# Recognition of NifT by a helical minibinder

Target, the nitrogen fixation protein NifT: MAKVMLTQRGEEIKFYIAKKDMEEVIESVEIDGETYGGEVLLKNGDRWYFDPIPKKFPADVVAKRVGE

Starting binder, 93 residues: SRYLRAALEELRRRMEGVLEDLKAEMDRKGRYDLREMLRRLDKHFRYVLIFVLHMPGLSPEDKRRILEAYEEWKRRFEEEARRFVREGERRHQ

Structure prediction before any mutation:
Amino acid sequence: MAKVMLTQRGEEIKFYIAKKDMEEVIESVEIDGETYGGEVLLKNGDRWYFDPIPKKFPADVVAKRVGE
Amino acid sequence: SRYLRAALEELRRRMEGVLEDLKAEMDRKGRYDLREMLRRLDKHFRYVLIFVLHMPGLSPEDKRRILEAYEEWKRRFEEEARRFVREGERRHQ
């Protein structure tokens, strides 16, 4: 489980974990509508999951790497 | 305004949290690397700033004042980081 900041830069949504010194761009997300989340594919190929939130950025979420 | 005050409180809170988390990590590892600490602080502080600048109700003047506070607090927290590393290195000699 990790605390993640989701920020919007243009059309890209950044996926940032300070404690891991990790920043990536979200490639695709399972749920993208009134809410945003579920399984997320990052551009580096990693997959994460967070419970869907209202689609409003910036946002804090708690995410888990899929397969952990 | 109440929006500006809330944003400034959030900025300081998040910046302090970043510093405290890094201190705890370095104490746990028993390793004190100033260059790495300052690099990570700068990176995370910039993400915090972006987050705060997009909070609701902020005028352009509010954002300018937030940037001013950010630079002042960044300077102070970086100085605190330097003191922390010196103290940590002394304890682990």

The site on NifT is made mostly of strand residues: M5, T7, R9, K14, Y16, D21, E23, A59 and D60. The target's A18 and K19 lie in a helical segment, and F57 and P58 in a loop. The surface thus offers nonpolar groups, hydroxyls and charges of both signs.

All structures and binding effects described here are computed, and none has been measured in a laboratory. Every replacement is made in the binder, and each round is compared with the current lead, the best design so far. At first this is the starting binder, which has no reliably modelled position on the target.

Round 1. The combination R14D/V48Y/I50N is predicted to be harmful. It reverses a charge in the binder's first helix and, in the second, exchanges two aliphatic side chains for a bulky phenol and a polar amide. Neither the parent nor the variant docks convincingly, so there are no contacts to explain the decline. The starting binder remains the current lead.

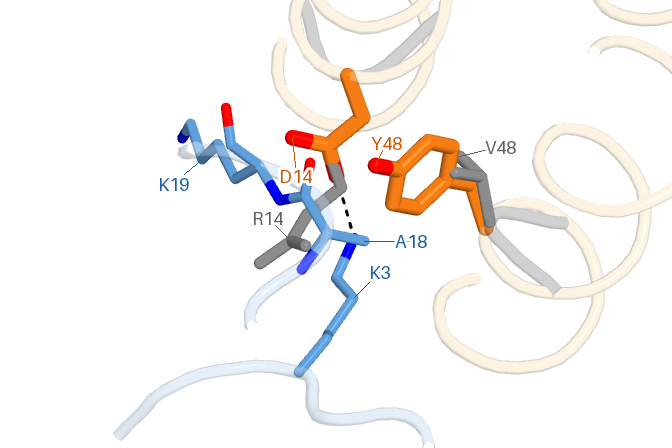
V48Y and R14D near target K3, A18 and K19, with the old binder laid onto the new pose, old side chains in gray, new ones in orange and target residues in blue. Each close-up shows one of several predicted models, with close polar atoms joined by dashes; some don't hold up in repeat predictions, and the text doesn't count them.

Round 2. Made together, R14E/R39V/F51A are predicted to be harmful. Position 14 again turns acidic, while the second helix loses a positive charge and an aromatic ring. The placement on NifT stays uncertain, and the loss cannot be assigned to any one replacement. All three are discarded.

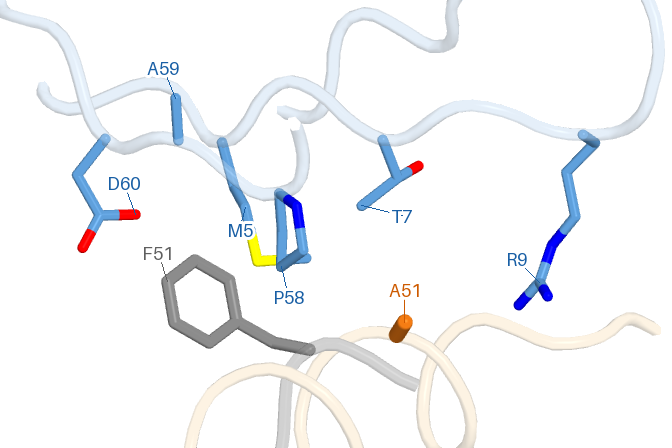
F51A with target M5, T7, R9, P58, A59 and D60.

Round 3. I50D alone is predicted to be harmless, leaving the design about where it was. The isoleucine, in the second helix, had no dependable contacts, and the aspartate only grazes target T7. A carboxylate can accept a hydrogen bond from threonine, but this slight approach brings no evident gain. The current lead keeps I50.

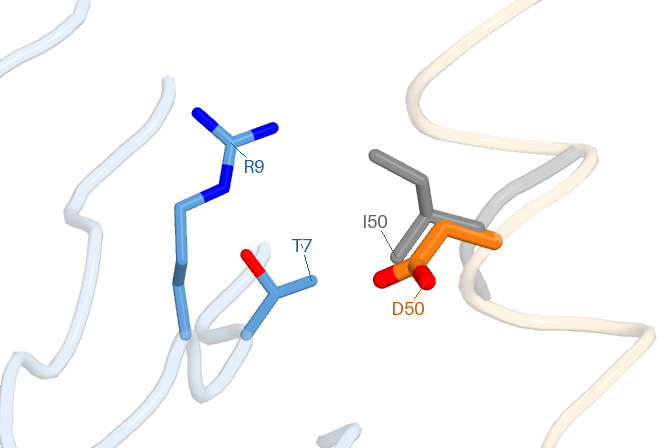
I50D with target T7 and R9.

Round 4. The prediction for R40Q is that it is harmful. Glutamine keeps some of arginine's hydrogen-bonding ability at this second-helix position but is shorter and uncharged. Since this is the only replacement, arginine appears preferable here, although neither design is placed well enough to show why. R40 stays.

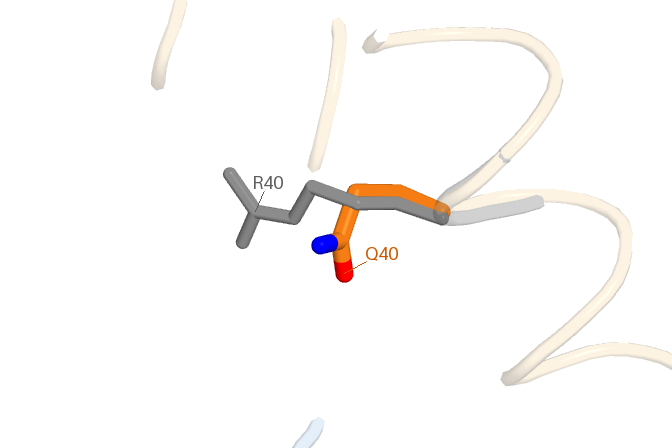
R40Q, with the old binder laid onto the new pose and no target residue close enough to draw.

Round 5. K43R/Y47R/F51M, all in the second helix, is predicted to be a harmful set. It preserves the charge at position 43 but trades two aromatic rings for flexible chains, one charged and one nonpolar. No credible complex emerges, leaving the cause unresolved, and the current lead is unchanged.

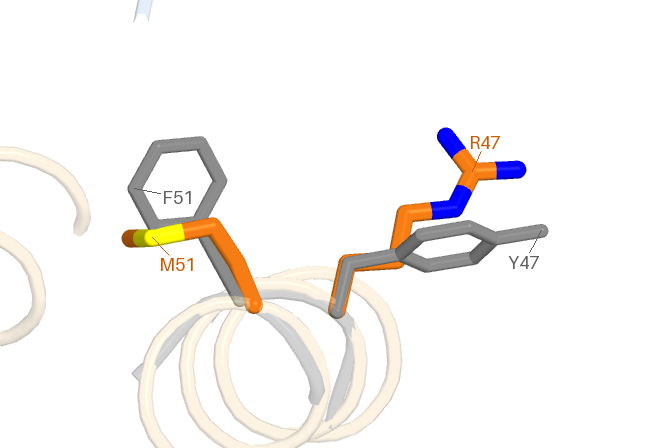
Y47R and F51M, with the old binder laid onto the new pose and no target residue close enough to draw.

Round 6. The pair R14H/R40Y is predicted to be harmful. Each of the first two helices gives up an arginine for a ring with little or no charge. The result agrees with the earlier declines at these positions, but without a settled binding mode it offers no structural explanation. Both arginines are retained.

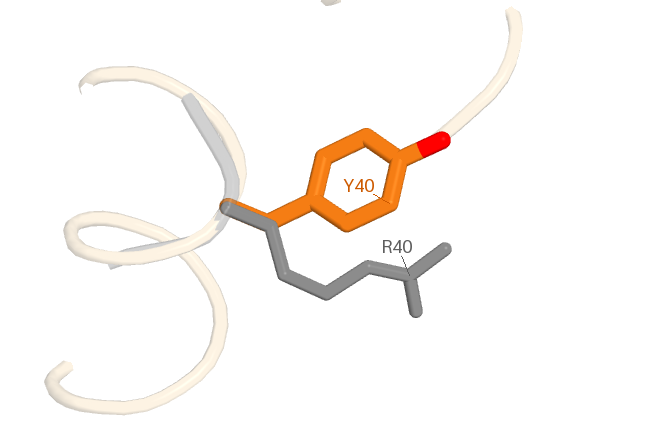
R40Y, with the old binder laid onto the new pose and no target residue close enough to draw.

Round 7. F51L is predicted to be helpful. With phenylalanine at this second-helix position the binder had no defined seat, whereas leucine rests against target M5, P58 and A59. These residues form a nonpolar patch, and a reasonable inference is that a compact, branched side chain fits it better than a broad, rigid ring. Because the replacement is made alone, the gain belongs to position 51. The L51 design becomes the current lead.

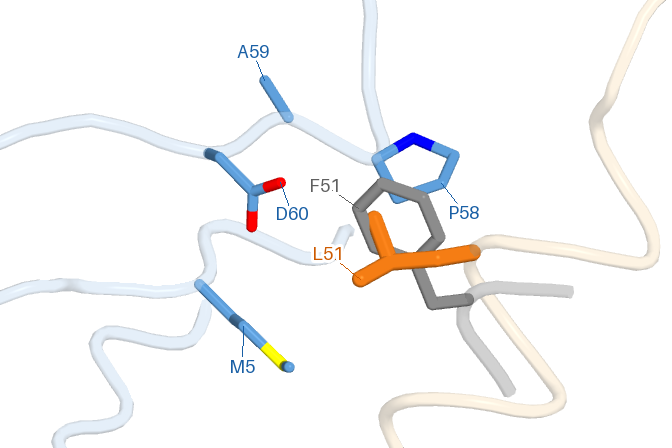
F51L with target M5, P58, A59 and D60.

Round 8. Taken together, E36Y/K43W/Y47L are predicted to be very harmful. In the current lead, all three positions face NifT from the second helix. Binder E36 sits close to the like charge of target D21, and binder K43 lies against target Y16. Binder Y47 packs against target M5, T7, Y16 and E23, and hydrogen-bonds to E23. The variant loses its defined position altogether. Leucine has neither the reach nor the hydroxyl of tyrosine, and tryptophan puts a large neutral ring beside an acidic region. Either could outweigh any relief from removing E36, but the round does not separate them. The set is dropped.

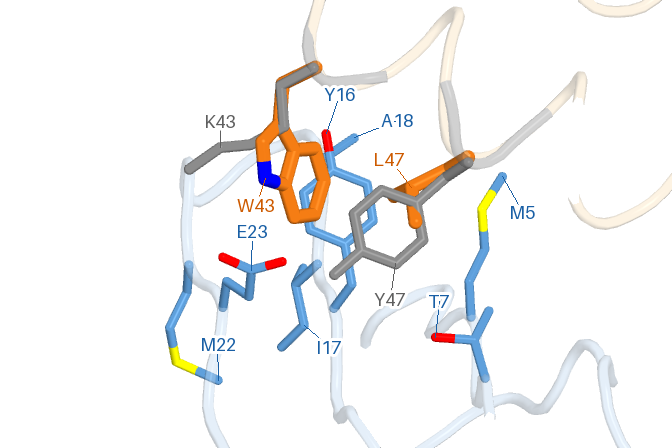
Y47L and K43W, with the variant laid onto the earlier design's pose, near target residues including M5, T7, Y16 and E23.

Round 9. K43R/L51I is predicted to be a helpful pairing. Binder K43 only leaned on target Y16. Arginine keeps that contact, packs against target E23, forms salt bridges with target D21 and E23, and donates a hydrogen bond to the D21 backbone. Its broad guanidinium group is well suited to spanning neighboring acceptors. Meanwhile, binder I51 touches only target P58, where leucine also reached M5 and A59. The new polar contacts are a plausible source of the gain, though neither replacement is tested alone. Both enter the current lead.

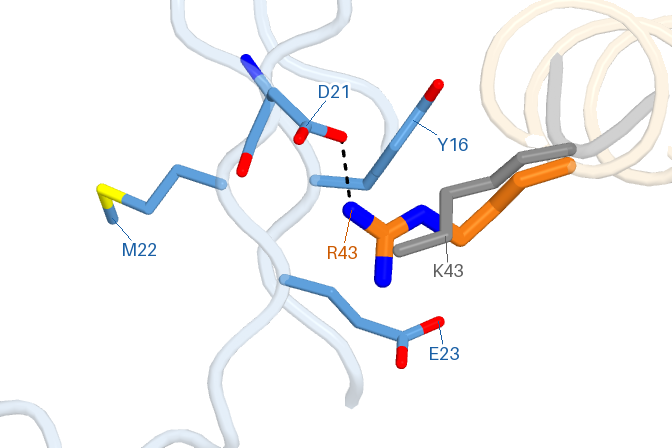
K43R with target Y16, D21, M22 and E23.

Round 10. For R65K, the predicted effect is harmless, with essentially no change. Position 65 lies in the third helix and makes no lasting contact with NifT as either arginine or lysine. Exchanging one positive side chain for another away from the interface would be expected to matter little. The current lead keeps R65.

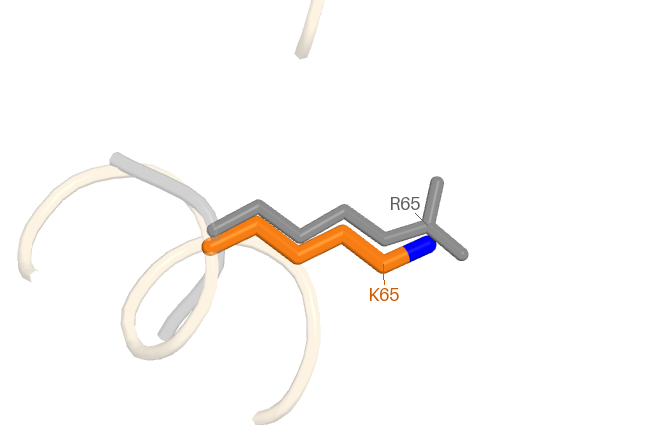
R65K, with no target residue close enough to draw.

Round 11. The combination R43K/I50D/E89Q is predicted to be very helpful. Back at binder position 43, lysine keeps the packing on target Y16 and the salt bridge to E23 but gives up the bonds to D21. Binder D50 still lies against target P58, as isoleucine did, and adds a hydrogen bond to target T7. Position 89, in the third helix, stays clear of the target before and after. Elsewhere, binder R40 gains a hydrogen bond to the backbone of target A18, and binder Y47 now reaches target K14.

I50D made no difference in round 3, so the aspartate may be useful only once the helix is seated, although its share of this gain is not isolated. The richer contacts of R43 are evidently dispensable in this setting. All three replacements are carried forward.

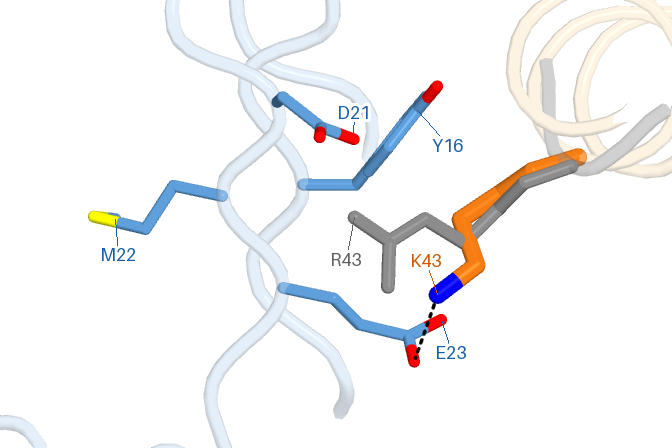
R43K with target Y16, D21, M22 and E23.

Round 12. On its own, R40E is predicted to be very harmful. In the current lead, this second-helix arginine hydrogen-bonds to the backbone of target A18 and lies against target D21. With glutamate, the binder no longer docks reliably. A carboxylate cannot donate that hydrogen bond and would probably be repelled by D21. Neutral glutamine also fared poorly in round 4, which suggests that the position benefits from a long, positive side chain. R40 is kept.

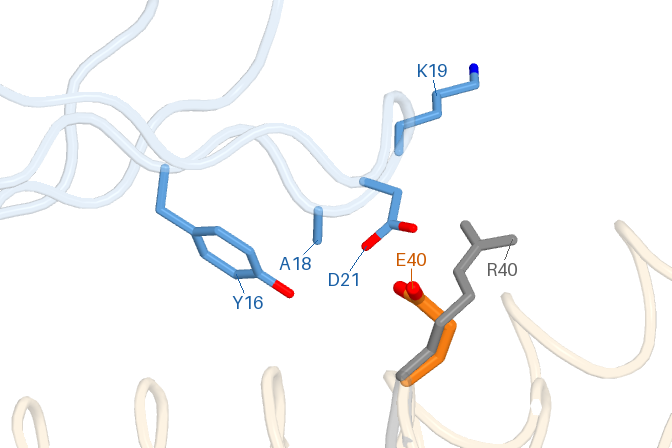
R40E, with the variant laid onto the earlier design's pose, near target Y16, A18, K19 and D21.

Round 13. Introducing E10Y/M26Y/I51Y is predicted to be very harmful. Binder E10 and M26, in the first helix, have no persistent target contacts, whereas I51 in the current lead nestles against target M5, P58 and A59. The variant has no well-defined complex. Tyrosine may be too large for that patch, echoing the preference for leucine over phenylalanine, but the other two tyrosines could also disturb the binder's fold. None is adopted.

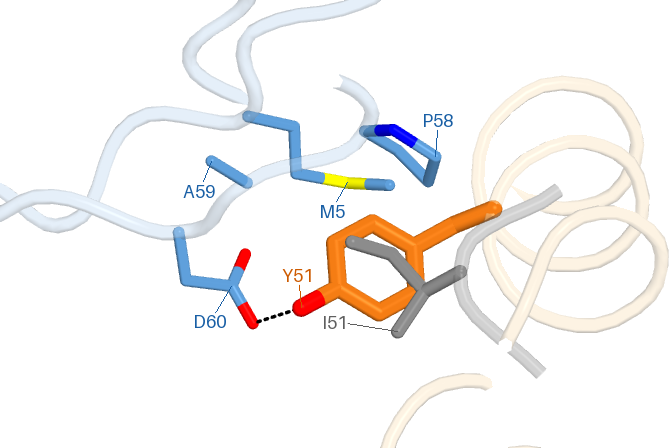
I51Y with target M5, P58, A59 and D60.

Round 14. V18Q, as a single replacement, is predicted to be very harmful. Binder V18 sits in the first helix and has no regular contact with NifT, yet the glutamine variant loses its clear placement. The contacts do not explain this. A polar amide might alter how the binder's helices pack together, but that is conjecture. The current lead stands.

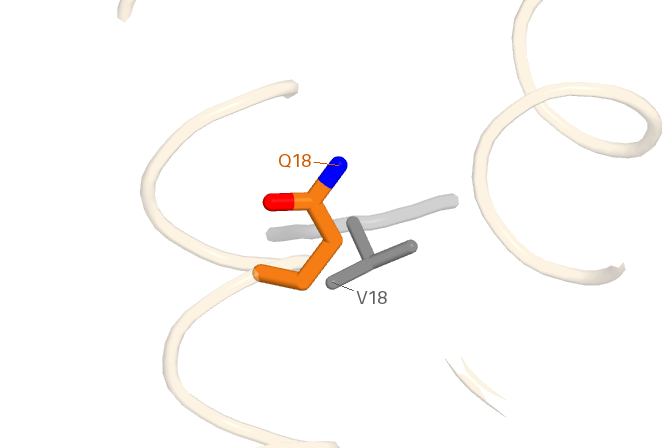
V18Q, with no target residue close enough to draw.

Round 15. V18Q/L34E/P60E is predicted to be very helpful. Binder Q18 just brushes target A18, which valine did not. Positions 34 and 60, at the beginnings of the second and third helices, remain out of steady contact. Binder V48 gains packing on target M5, while binder R40 loses its hydrogen bond to the A18 backbone, so that bond is apparently not essential.

Since V18Q alone was damaging, one or both glutamates must account for the reversal. Acidic residues often stabilize the amino end of a helix, so they may act through the binder's own structure, but the small contact changes do not establish a cause. The whole set joins the current lead.

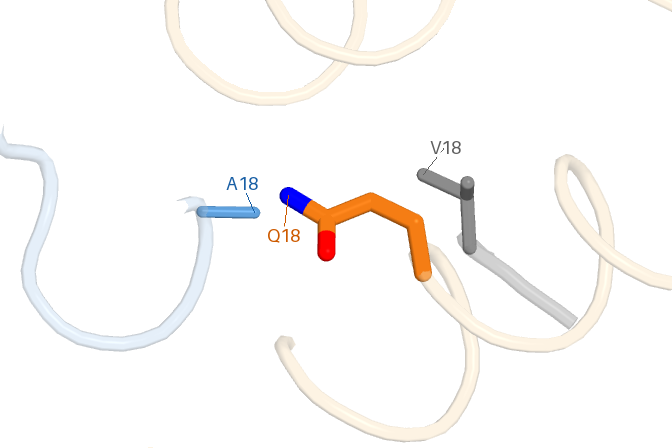
V18Q with target A18.

Round 16. The pair R14S/E25Q is predicted to be very harmful. Both positions belong to the first helix. In the current lead, binder R14 forms a salt bridge with target D60, and binder E25 is at the fringe of contact with target K19. Serine is too short and lacks the charge to replace the arginine, and glutamine removes a possible weak attraction to the lysine. The variant cannot be placed with confidence. Loss of the salt bridge is the likelier cause, consistent with rounds 1, 2 and 6, although R14 is never replaced alone. The pair is rejected.

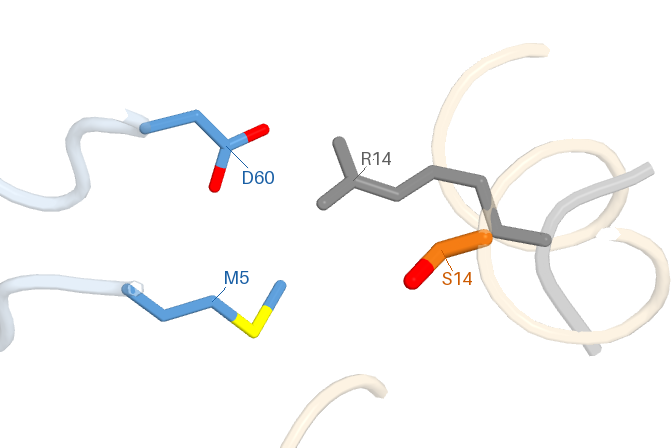
R14S with target M5 and D60.

The best design overall is the one from round 15, which differs from the start by V18Q/L34E/I50D/F51I/P60E/E89Q. It is predicted to be far better than the starting binder and has a confidently modelled interface.

Final binder: SRYLRAALEELRRRMEGQLEDLKAEMDRKGRYDEREMLRRLDKHFRYVLDIVLHMPGLSEEDKRRILEAYEEWKRRFEEEARRFVREGQRRHQ

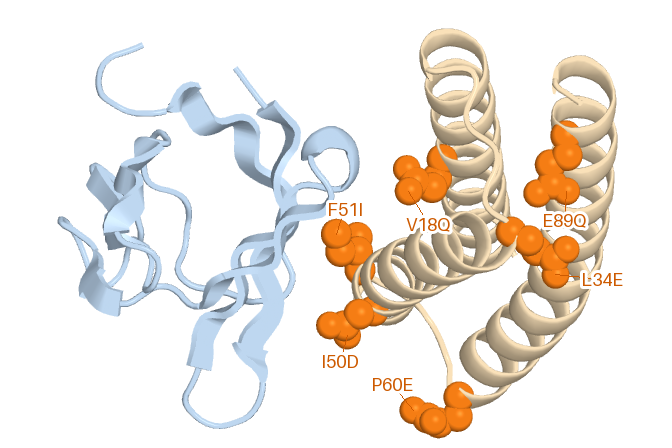
The whole final complex, with the target in pale blue, the binder in pale orange and the side chains that differ from the start as orange spheres.

The predictions favor a binder that lays its second helix across the NifT strands. At its center is binder Y47, whose ring meets target M5, T7, K14, Y16 and E23 and whose hydroxyl can bond to E23. Binder H44 packs against target Y16 and A18 and shares a backbone hydrogen bond with Y16. The nonpolar patch favors a branched aliphatic residue, leucine or isoleucine, at binder position 51, flanked by V48 on target M5 and H54 on target P58. Beside it, binder D50 supplies a short acceptor for target T7.

Around this center, the models favor positive side chains facing the target's acids: binder R39 and R40 at target D21, lysine or arginine at position 43 for target E23, and binder R14 for target D60. Binder E36 remains near target D21, a like-charge pairing whose removal is never tested alone. The predictions argue against an aromatic ring at position 51 and an acidic or neutral replacement for R40. Less directly, they discourage giving up R14 or Y47. Positions with little or no target contact also need care, since Q18 is favored only in the design that also carries E34 and E60.